DnaK is the bacterial Hsp70 molecular chaperone, and the target sequence given under that name may represent only part of a protein. Its binding site is largely helical, rich in charged side chains, and includes a loop near the end of the chain.

Target sequence: MCDFMTEDQLAFYKGQIERQIVELEERLNSQASQAIATDTNEMADEIDRASIEEARRLELNRIEHDKLHLRKLRGALKRISEGDFGYCESCGDEISLKRLHARPESRFCVECQSTKEFNDTHVFRRVA

Starting binder, an 86-residue miniprotein: SEFEDYIIEFMKVLDKRFPDLMRLVRLLLEKRGIEETEETREEAYDRIYNRAYDILIDHEEKYIKKSPEEAFRIIYAMLRRAIERQ

Modelled complex:
């Protein structure tokens, strides 16, 4: 690898991100149709109802996750267009290609992401 | 490359196995005494997802000989044990 973020690499990540966006948009459209059809039908027994509610909770968690992921991917596409893709928003260092291959929507290098997680842990400790 | 294709298939398995990953998310939040919110679910998910990816790529020779589904089962068990130790 001679240069960080060559034109060929940017084109690769842009294509990957665009493909993932299309897949997520299709999934979210299907989930919206399915969610509209999902309702509380006639009462099943309590065990069946608990199972249905758990499945619904997981479905809502999936939708929530997919919407956030889509927003992150669109942000990554914008960063490509603005010339900022691949650099940590906290420290300015290069985000490793290993990390970008797995998560092209990444905004932080591994070190800064670890620091952010530490700060979030401090914030969340008081609710335990 | 062959391993790059394998990684793509493994990531599809991670997506398919979202319910299993959410079980790990809840276990992680519980073990750390963190309240489950939209934000903490996503942060825990990102940690677990990144860890699964790192395990896979750090041990290419071990996993390339197994199906992506089998790799998921092994990595899932490793992650669960690691979380339970906390």
């Amino acid at each position: 690898m001679c240069d960080f973020m060559t034109e060929d690499q940017l084109a690769f990540y842009k294509g990957q991100i665009e493909r993932q966006i299309v897949e997520l948009e299709e999934r979210l459209n299907s989930q919206a149709s399915q969610a509209i059809a999902t309702d509380t039908n006639e009462m099943a027994d309590e065990i069946d109802r608990a199972s249905i509610e758990e499945a619904r909770r997981l479905e809502l968690n999936r939708i929530e996750h997919d919407k956030l992921h889509l927003r992150k991917l669109r942000g990554a596409l914008k960063r490509i267009s603005e010339g900022d893709f691949g650099y940590c928003e906290s420290c300015g260092d290069e985000i490793s290609l290993k990390r970008l291959h797995a998560r092209p929507e990444s905004r932080f290098c591994v070190e800064c992401q670890s620091t952010k997680e530490f700060n979030d842990t401090h914030v969340f400790r008081r609710v335990a | 490359s062959e391993f790059e294709d394998y990684i793509i298939e493994f990531m599809k398995v991670l997506d398919k196995r979202f319910p299993d990953l959410m079980r790990l998310v809840r276990l992680l939040l519980e073990k750390r005494g963190i309240e489950e919110t939209e934000e903490t679910r996503e942060e825990a998910y990102d940690r677990i997802y990144n860890r699964a990816y790192d395990i896979l790529i750090d041990h290419e020779e071990k996993y390339i000989k197994k199906s992506p589904e089998e790799a998921f089962r092994i990595i899932y068990a490793m992650l669960r044990r690691a979380i339970e130790r906390q």

All structures and binding changes here are computational predictions, not experimental observations. Each step makes replacements in the parent, meaning the best binder so far.

## Step 1: Y45F+D46H

Can Y45F+D46H be regarded as beneficial for engaging the target?

Prediction: No, it is highly detrimental. In the parent's second helix, Y45 rests against the target's H65, and D46 forms salt bridges with the target's K72 and R103. The variant cannot be placed reliably. Losing the acid may be responsible, but the tyrosine hydroxyl disappears too.

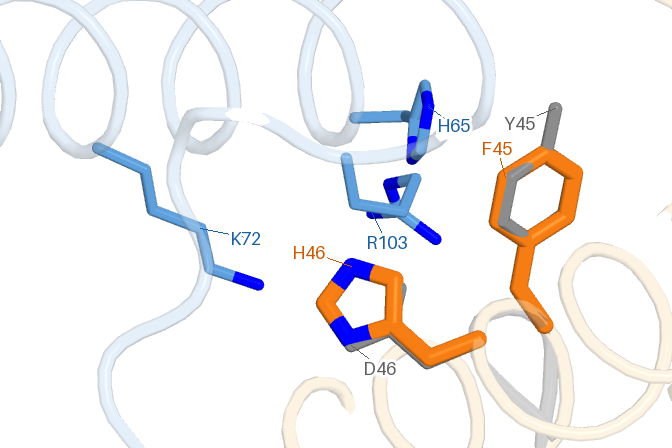
Y45F+D46H overlaid on the parent's pose, with old side chains gray, new ones orange, and target residues H65, K72 and R103 blue. Only one of the repeated predictions is pictured each time, with dashes for its possible hydrogen bonds; the text counts only contacts that most of the models share.

## Step 2: Y49Q

Does Y49Q weaken binding?

Prediction: No, it strengthens it. On helix 2, Y49 lies against the target's R103, whereas Q49 hydrogen-bonds to it. A flexible amide probably suits this arginine better, even though binder D46 loses its salt bridge to target K72. This variant becomes the parent.

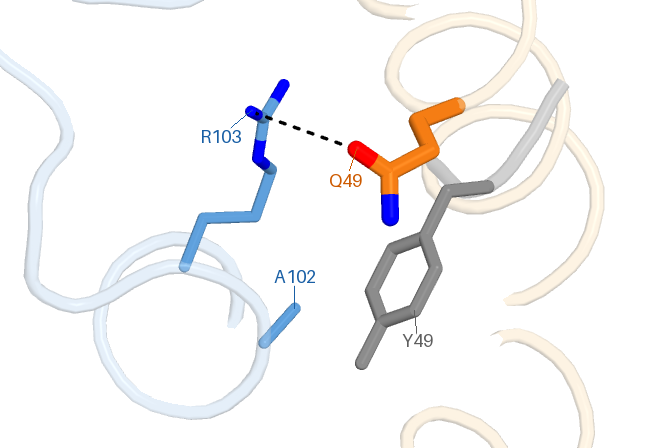
Y49Q beside target residues A102 and R103.

## Step 3: R32L+E36D

Does R32L+E36D give the target a stronger partner than the parent?

Prediction: No, a weaker one. At the end of helix 1, R32 touches target F124, and leucine also reaches target N119 and T121. Loop position 36 has no lasting contact either way. Binder R26 loses its hydrogen bond to target N61, which may contribute, but neither replacement can be singled out.

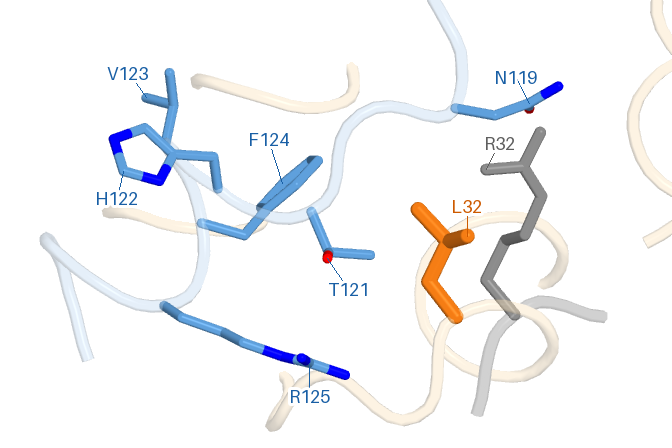
R32L with target residues N119, T121 and F124.

## Step 4: A44G+R51Q

Imagine the parent altered only by A44G+R51Q. How would its affinity compare?

Prediction: Much lower. Neither helix 2 position steadily engages the target in the parent. Afterwards G44 grazes target F124, Q51 meets target F118, and the binder shifts. Glycine may destabilize the helix, though its effect is not isolated.

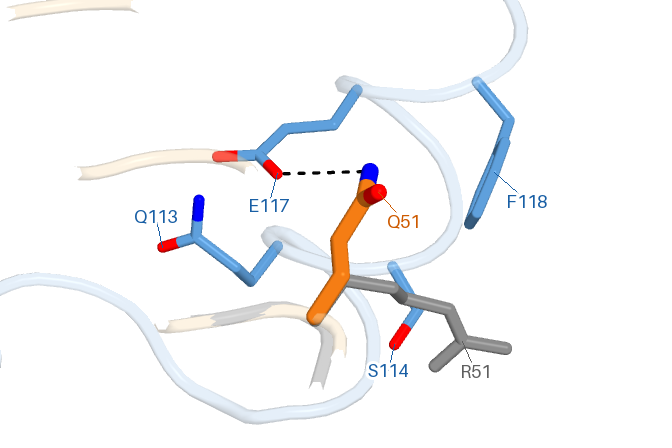
R51Q near target residues E117 and F118, with the parent overlaid on the new pose.

## Step 5: D58Q

Is D58Q beneficial for target engagement?

Prediction: No, it is detrimental. This helix 2 position has no persistent target contact with either side chain, and binder D46 even regains its salt bridge to target K72. The contacts do not explain the decline.

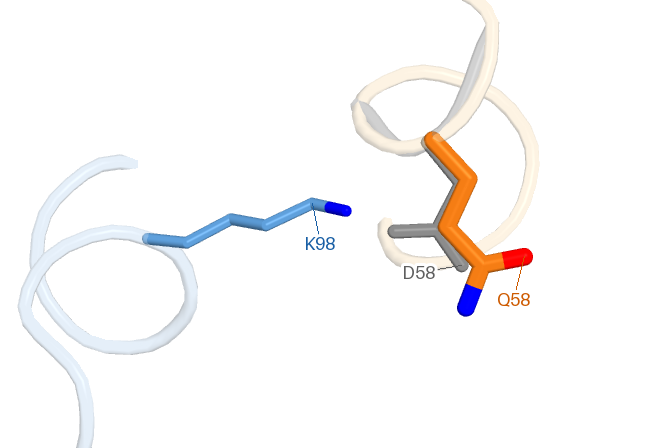
D58Q near target K98, with the parent overlaid on the new pose.

## Step 6: F18S

Does F18S weaken binding?

Prediction: Yes, severely. The F18 ring on helix 1 nestles against the target's N61, R62 and H65. With serine, no dependable bound arrangement emerges, probably because a small polar group cannot cover that surface.

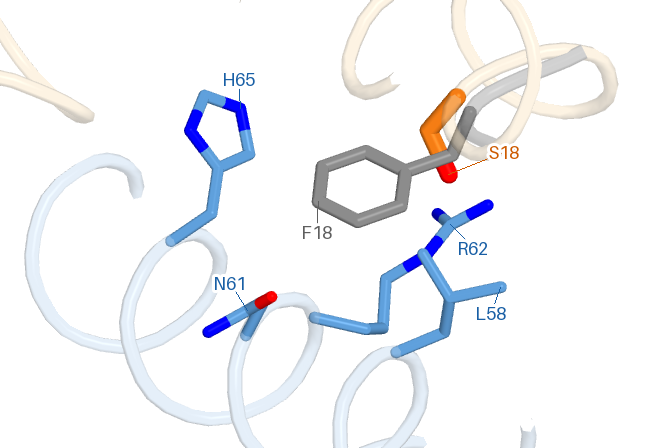
F18S overlaid on the parent's pose, with target residues L58, N61, R62 and H65.

## Step 7: Y45T+R51W

Would Y45T+R51W make a stronger partner for the target?

Prediction: No, a far weaker one. On helix 2, T45 only brushes target H65, where Y45 sat, and binder E42 also stops packing there. Position 51, previously unengaged, reaches target V127 as tryptophan. Poorer packing around the histidine is a plausible cause, although both replacements could contribute.

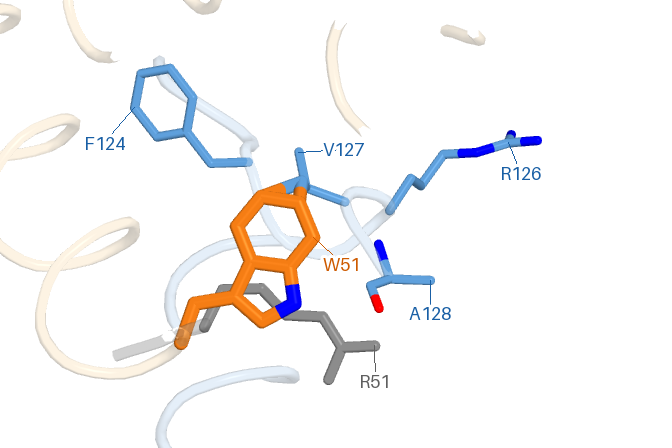
R51W with target residues F124, R126 and V127.

## Step 8: D15Y

Suppose a binder differs from the parent only by D15Y. How does its affinity compare?

Prediction: It is much lower. D15 on helix 1 forms salt bridges with target R27 and R62, plus a backbone hydrogen bond with the latter. Tyrosine leaves the binder without a credible placement, suggesting that a bulky neutral ring cannot stand in for the acid.

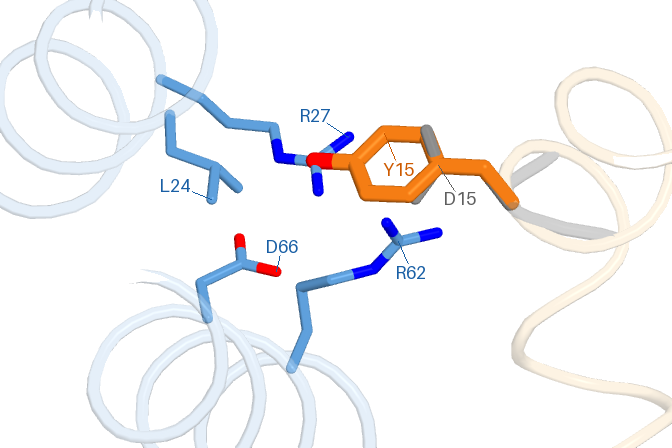
D15Y overlaid on the parent's pose, with target residues R27, R62 and D66.

## Step 9: R32W+E38N

Can R32W+E38N be considered helpful for binding?

Prediction: No, it is very harmful. In the parent, R32 contacts target F124, and E38 on helix 2 lies against the like-charged target E64. Asparagine should relieve that repulsion, yet the variant has no trustworthy pose. Both variants that replace R32 fare poorly, but each carries another replacement, so the cause stays open.

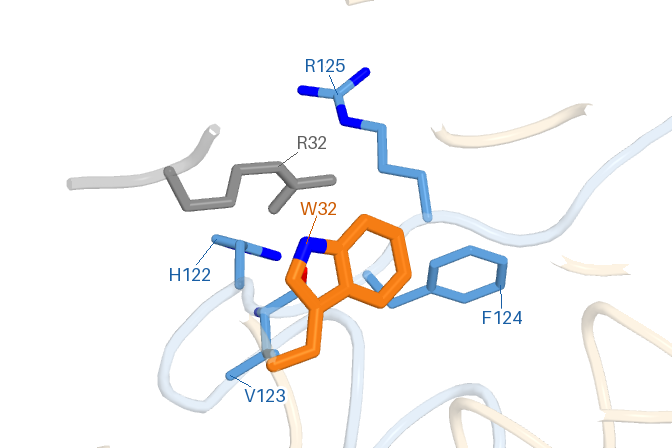
R32W overlaid on the parent's pose, beside target residues H122 to R125.

## Step 10: I8L

Does I8L weaken binding?

Prediction: No, binding looks unaffected. I8 on helix 1 skims target F12, Q16 and H101, and leucine keeps light contact with the latter two. Such a peripheral position seems to accept either hydrophobic shape. The parent is retained.

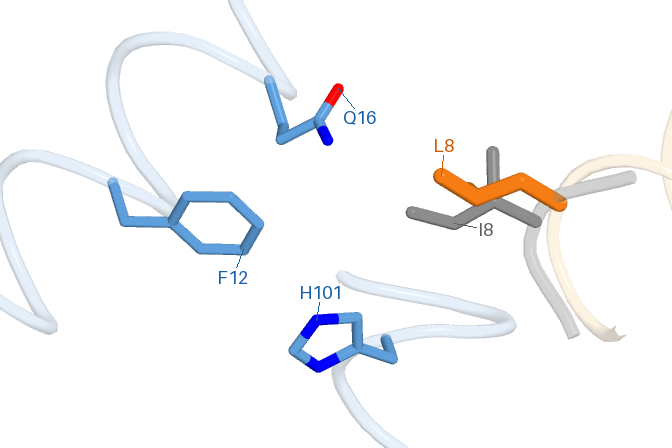
I8L with target residues F12, Q16 and H101.

## Step 11: I7D

Does I7D give the target a stronger partner?

Prediction: No, an equivalent one. I7 on helix 1 sits against target K98, H101 and A102, while aspartate only grazes K98 and A102. Attraction to the lysine might offset the lost packing, though no salt bridge appears there. The parent keeps I7.

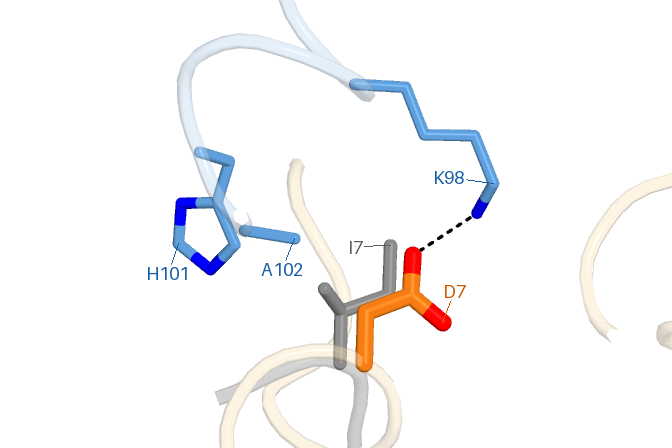
I7D with target residues K98, H101 and A102.

## Step 12: E43Y

Imagine changing the parent only by E43Y. How would affinity compare?

Prediction: It is higher. E43 on helix 2 hardly reaches target T121 and V123. Tyrosine fits against target E117, D120 and F124, hydrogen-bonding to T121 and the E117 backbone. Binder R32, G33 and E35 also gain backbone hydrogen bonds with target R126, V127 and R125, respectively. The ring plausibly helps settle this target loop while removing a negative charge near acidic residues. E43Y is carried forward.

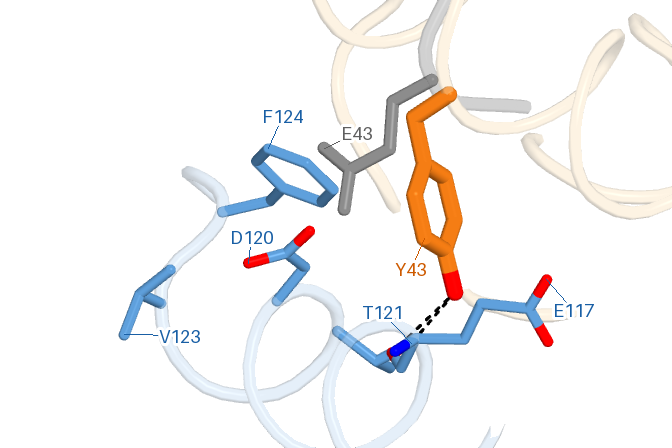
E43Y with target residues E117, D120, T121 and F124.

## Step 13: F18I

Is F18I beneficial for engaging the target?

Prediction: No, it is strongly detrimental. In this parent, F18 contacts target L58, N61, R62 and H65, whereas the isoleucine variant cannot be positioned with confidence. Taken with F18S, this suggests that the broad, flat ring matters beyond hydrophobicity alone.

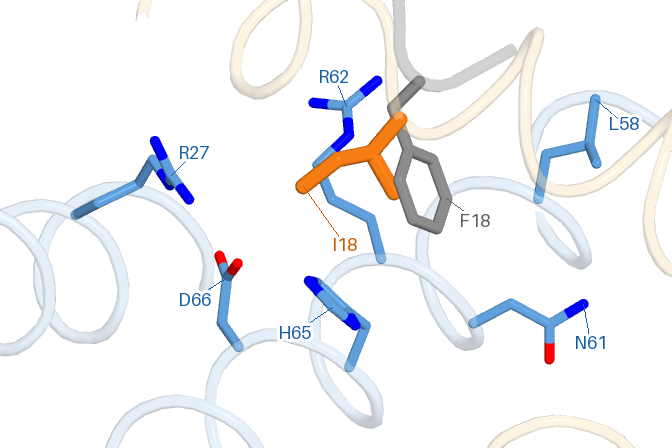
F18I with target residues L58, N61, R62 and H65.

## Step 14: D15W

Does D15W weaken binding?

Prediction: Yes, greatly. Tryptophan leans on target R27 and keeps the backbone hydrogen bond with target R62, but the salt bridges to both vanish. Packing elsewhere along helix 1 also recedes. As with D15Y, the negative charge appears valuable, despite the nearby target D66, although added bulk may also hurt.

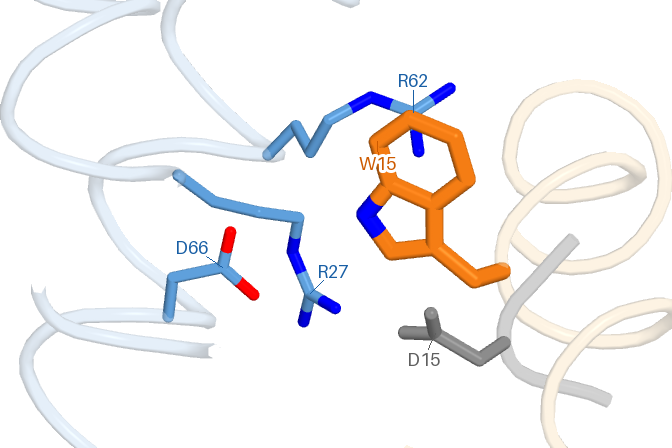
D15W with target residues R27, R62 and D66.

## Step 15: I34F

Would I34F offer the target a stronger partner than the parent?

Prediction: No, a comparable one. I34 in the binder's loop touches target F124, and phenylalanine extends the contact to target T121 and R126. However, binder Y43 loses its hydrogen bond to T121, perhaps cancelling the gain. The replacement is not kept.

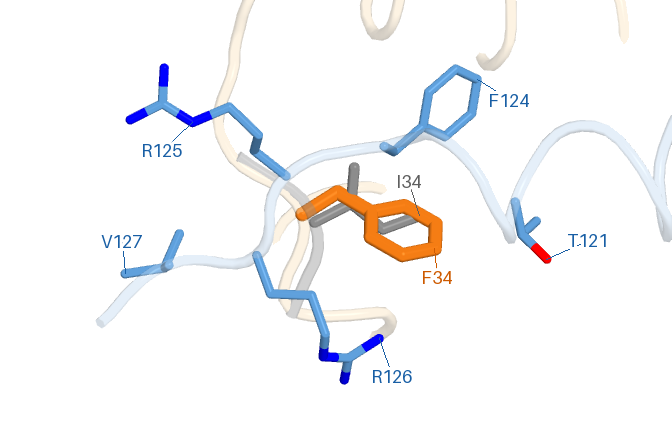
I34F with target residues T121, F124 and R126.

## Step 16: F18I+E36L

Picture the parent with F18I+E36L as its only change. How does affinity compare?

Prediction: It is far lower. The replacements remove both the F18 ring and a salt bridge that loop residue E36 now makes with target R57, and no reliable complex results. F18I alone is already very damaging, so this says little about E36L.

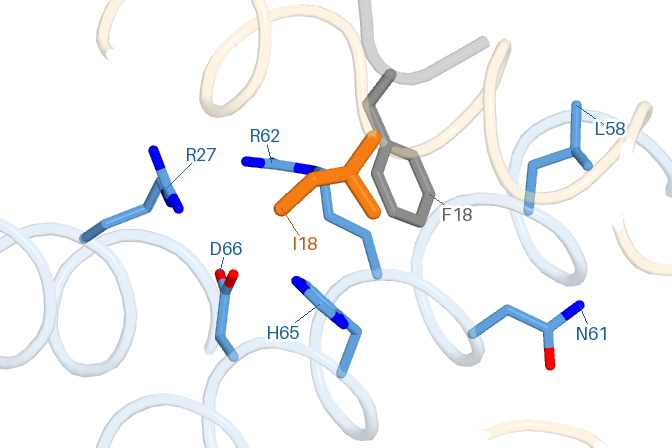
F18I near target residues L58, N61, R62 and H65.

## Step 17: E4F+Y53I

Can E4F+Y53I be regarded as beneficial for binding?

Prediction: Yes, it is beneficial. On helix 1, E4 touches target H101, while F4 spreads across target L97, K98 and H101. On helix 2, I53 preserves the tyrosine's contacts with target A102 and R103, and binder M11 regains contact with A102. Broader nonpolar packing may explain the gain, but neither replacement is tested alone. Both enter the parent.

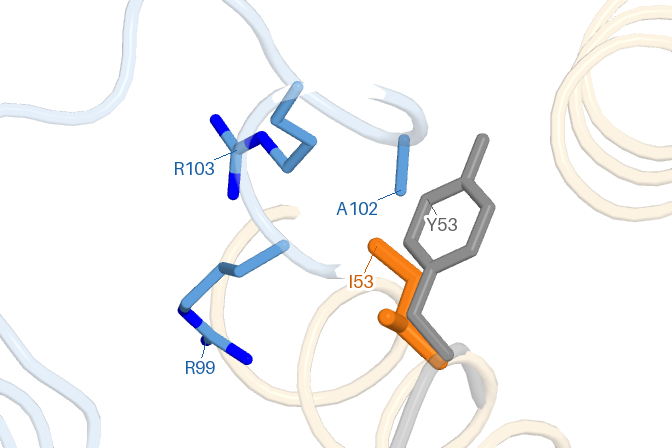
Y53I with target residues R99, A102 and R103.

## Step 18: E35D

Does E35D weaken binding?

Prediction: No, binding looks about the same. Loop residue E35 holds target R125 through a salt bridge and a hydrogen bond between backbones, while the shorter aspartate makes no lasting contact. These interactions apparently add little, and the parent stays unchanged.

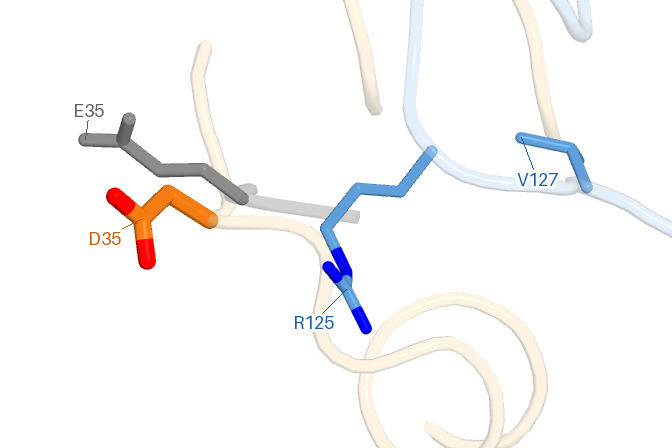
E35D with target residues R125 and V127.

## What the predictions favor

The best design carries E4F+E43Y+Y49Q+Y53I and is predicted to bind far better than the start.

Its sequence: SEFFDYIIEFMKVLDKRFPDLMRLVRLLLEKRGIEETEETREYAYDRIQNRAIDILIDHEEKYIKKSPEEAFRIIYAMLRRAIERQ

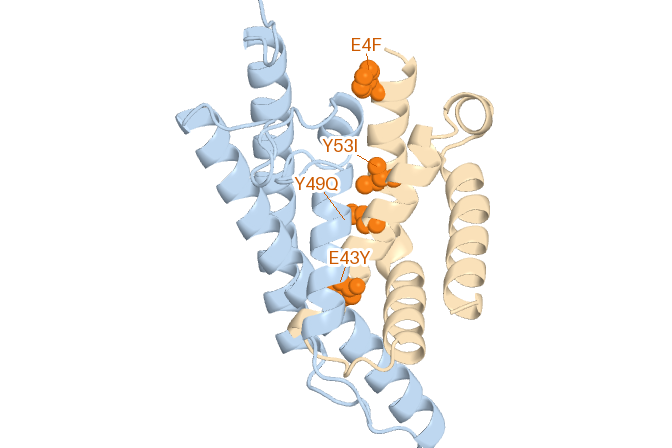
The final complex, with the target pale blue, the binder pale orange, and side chains that differ from the start as orange spheres.

On binder helix 1, the predictions favor an acid at position 15, facing target R27 and R62, and phenylalanine at 18, against target N61, R62 and H65. On helix 2, they favor an amide at 49 for target R103, and tyrosine at 43 to pack and hydrogen-bond around target E117 and T121. Hydrophobic residues at binder positions 4 and 53 are favored as a pair, along target L97 to R103. Binder Y45 and D46 look worth keeping, although that evidence comes only from combined replacements.

Binder positions 7, 8, 34 and 35 tolerate the alternatives tried. The predictions argue against large aromatics at 15, small or branched side chains at 18, glutamine at 58 and, more tentatively, glycine within helix 2 or replacing R32.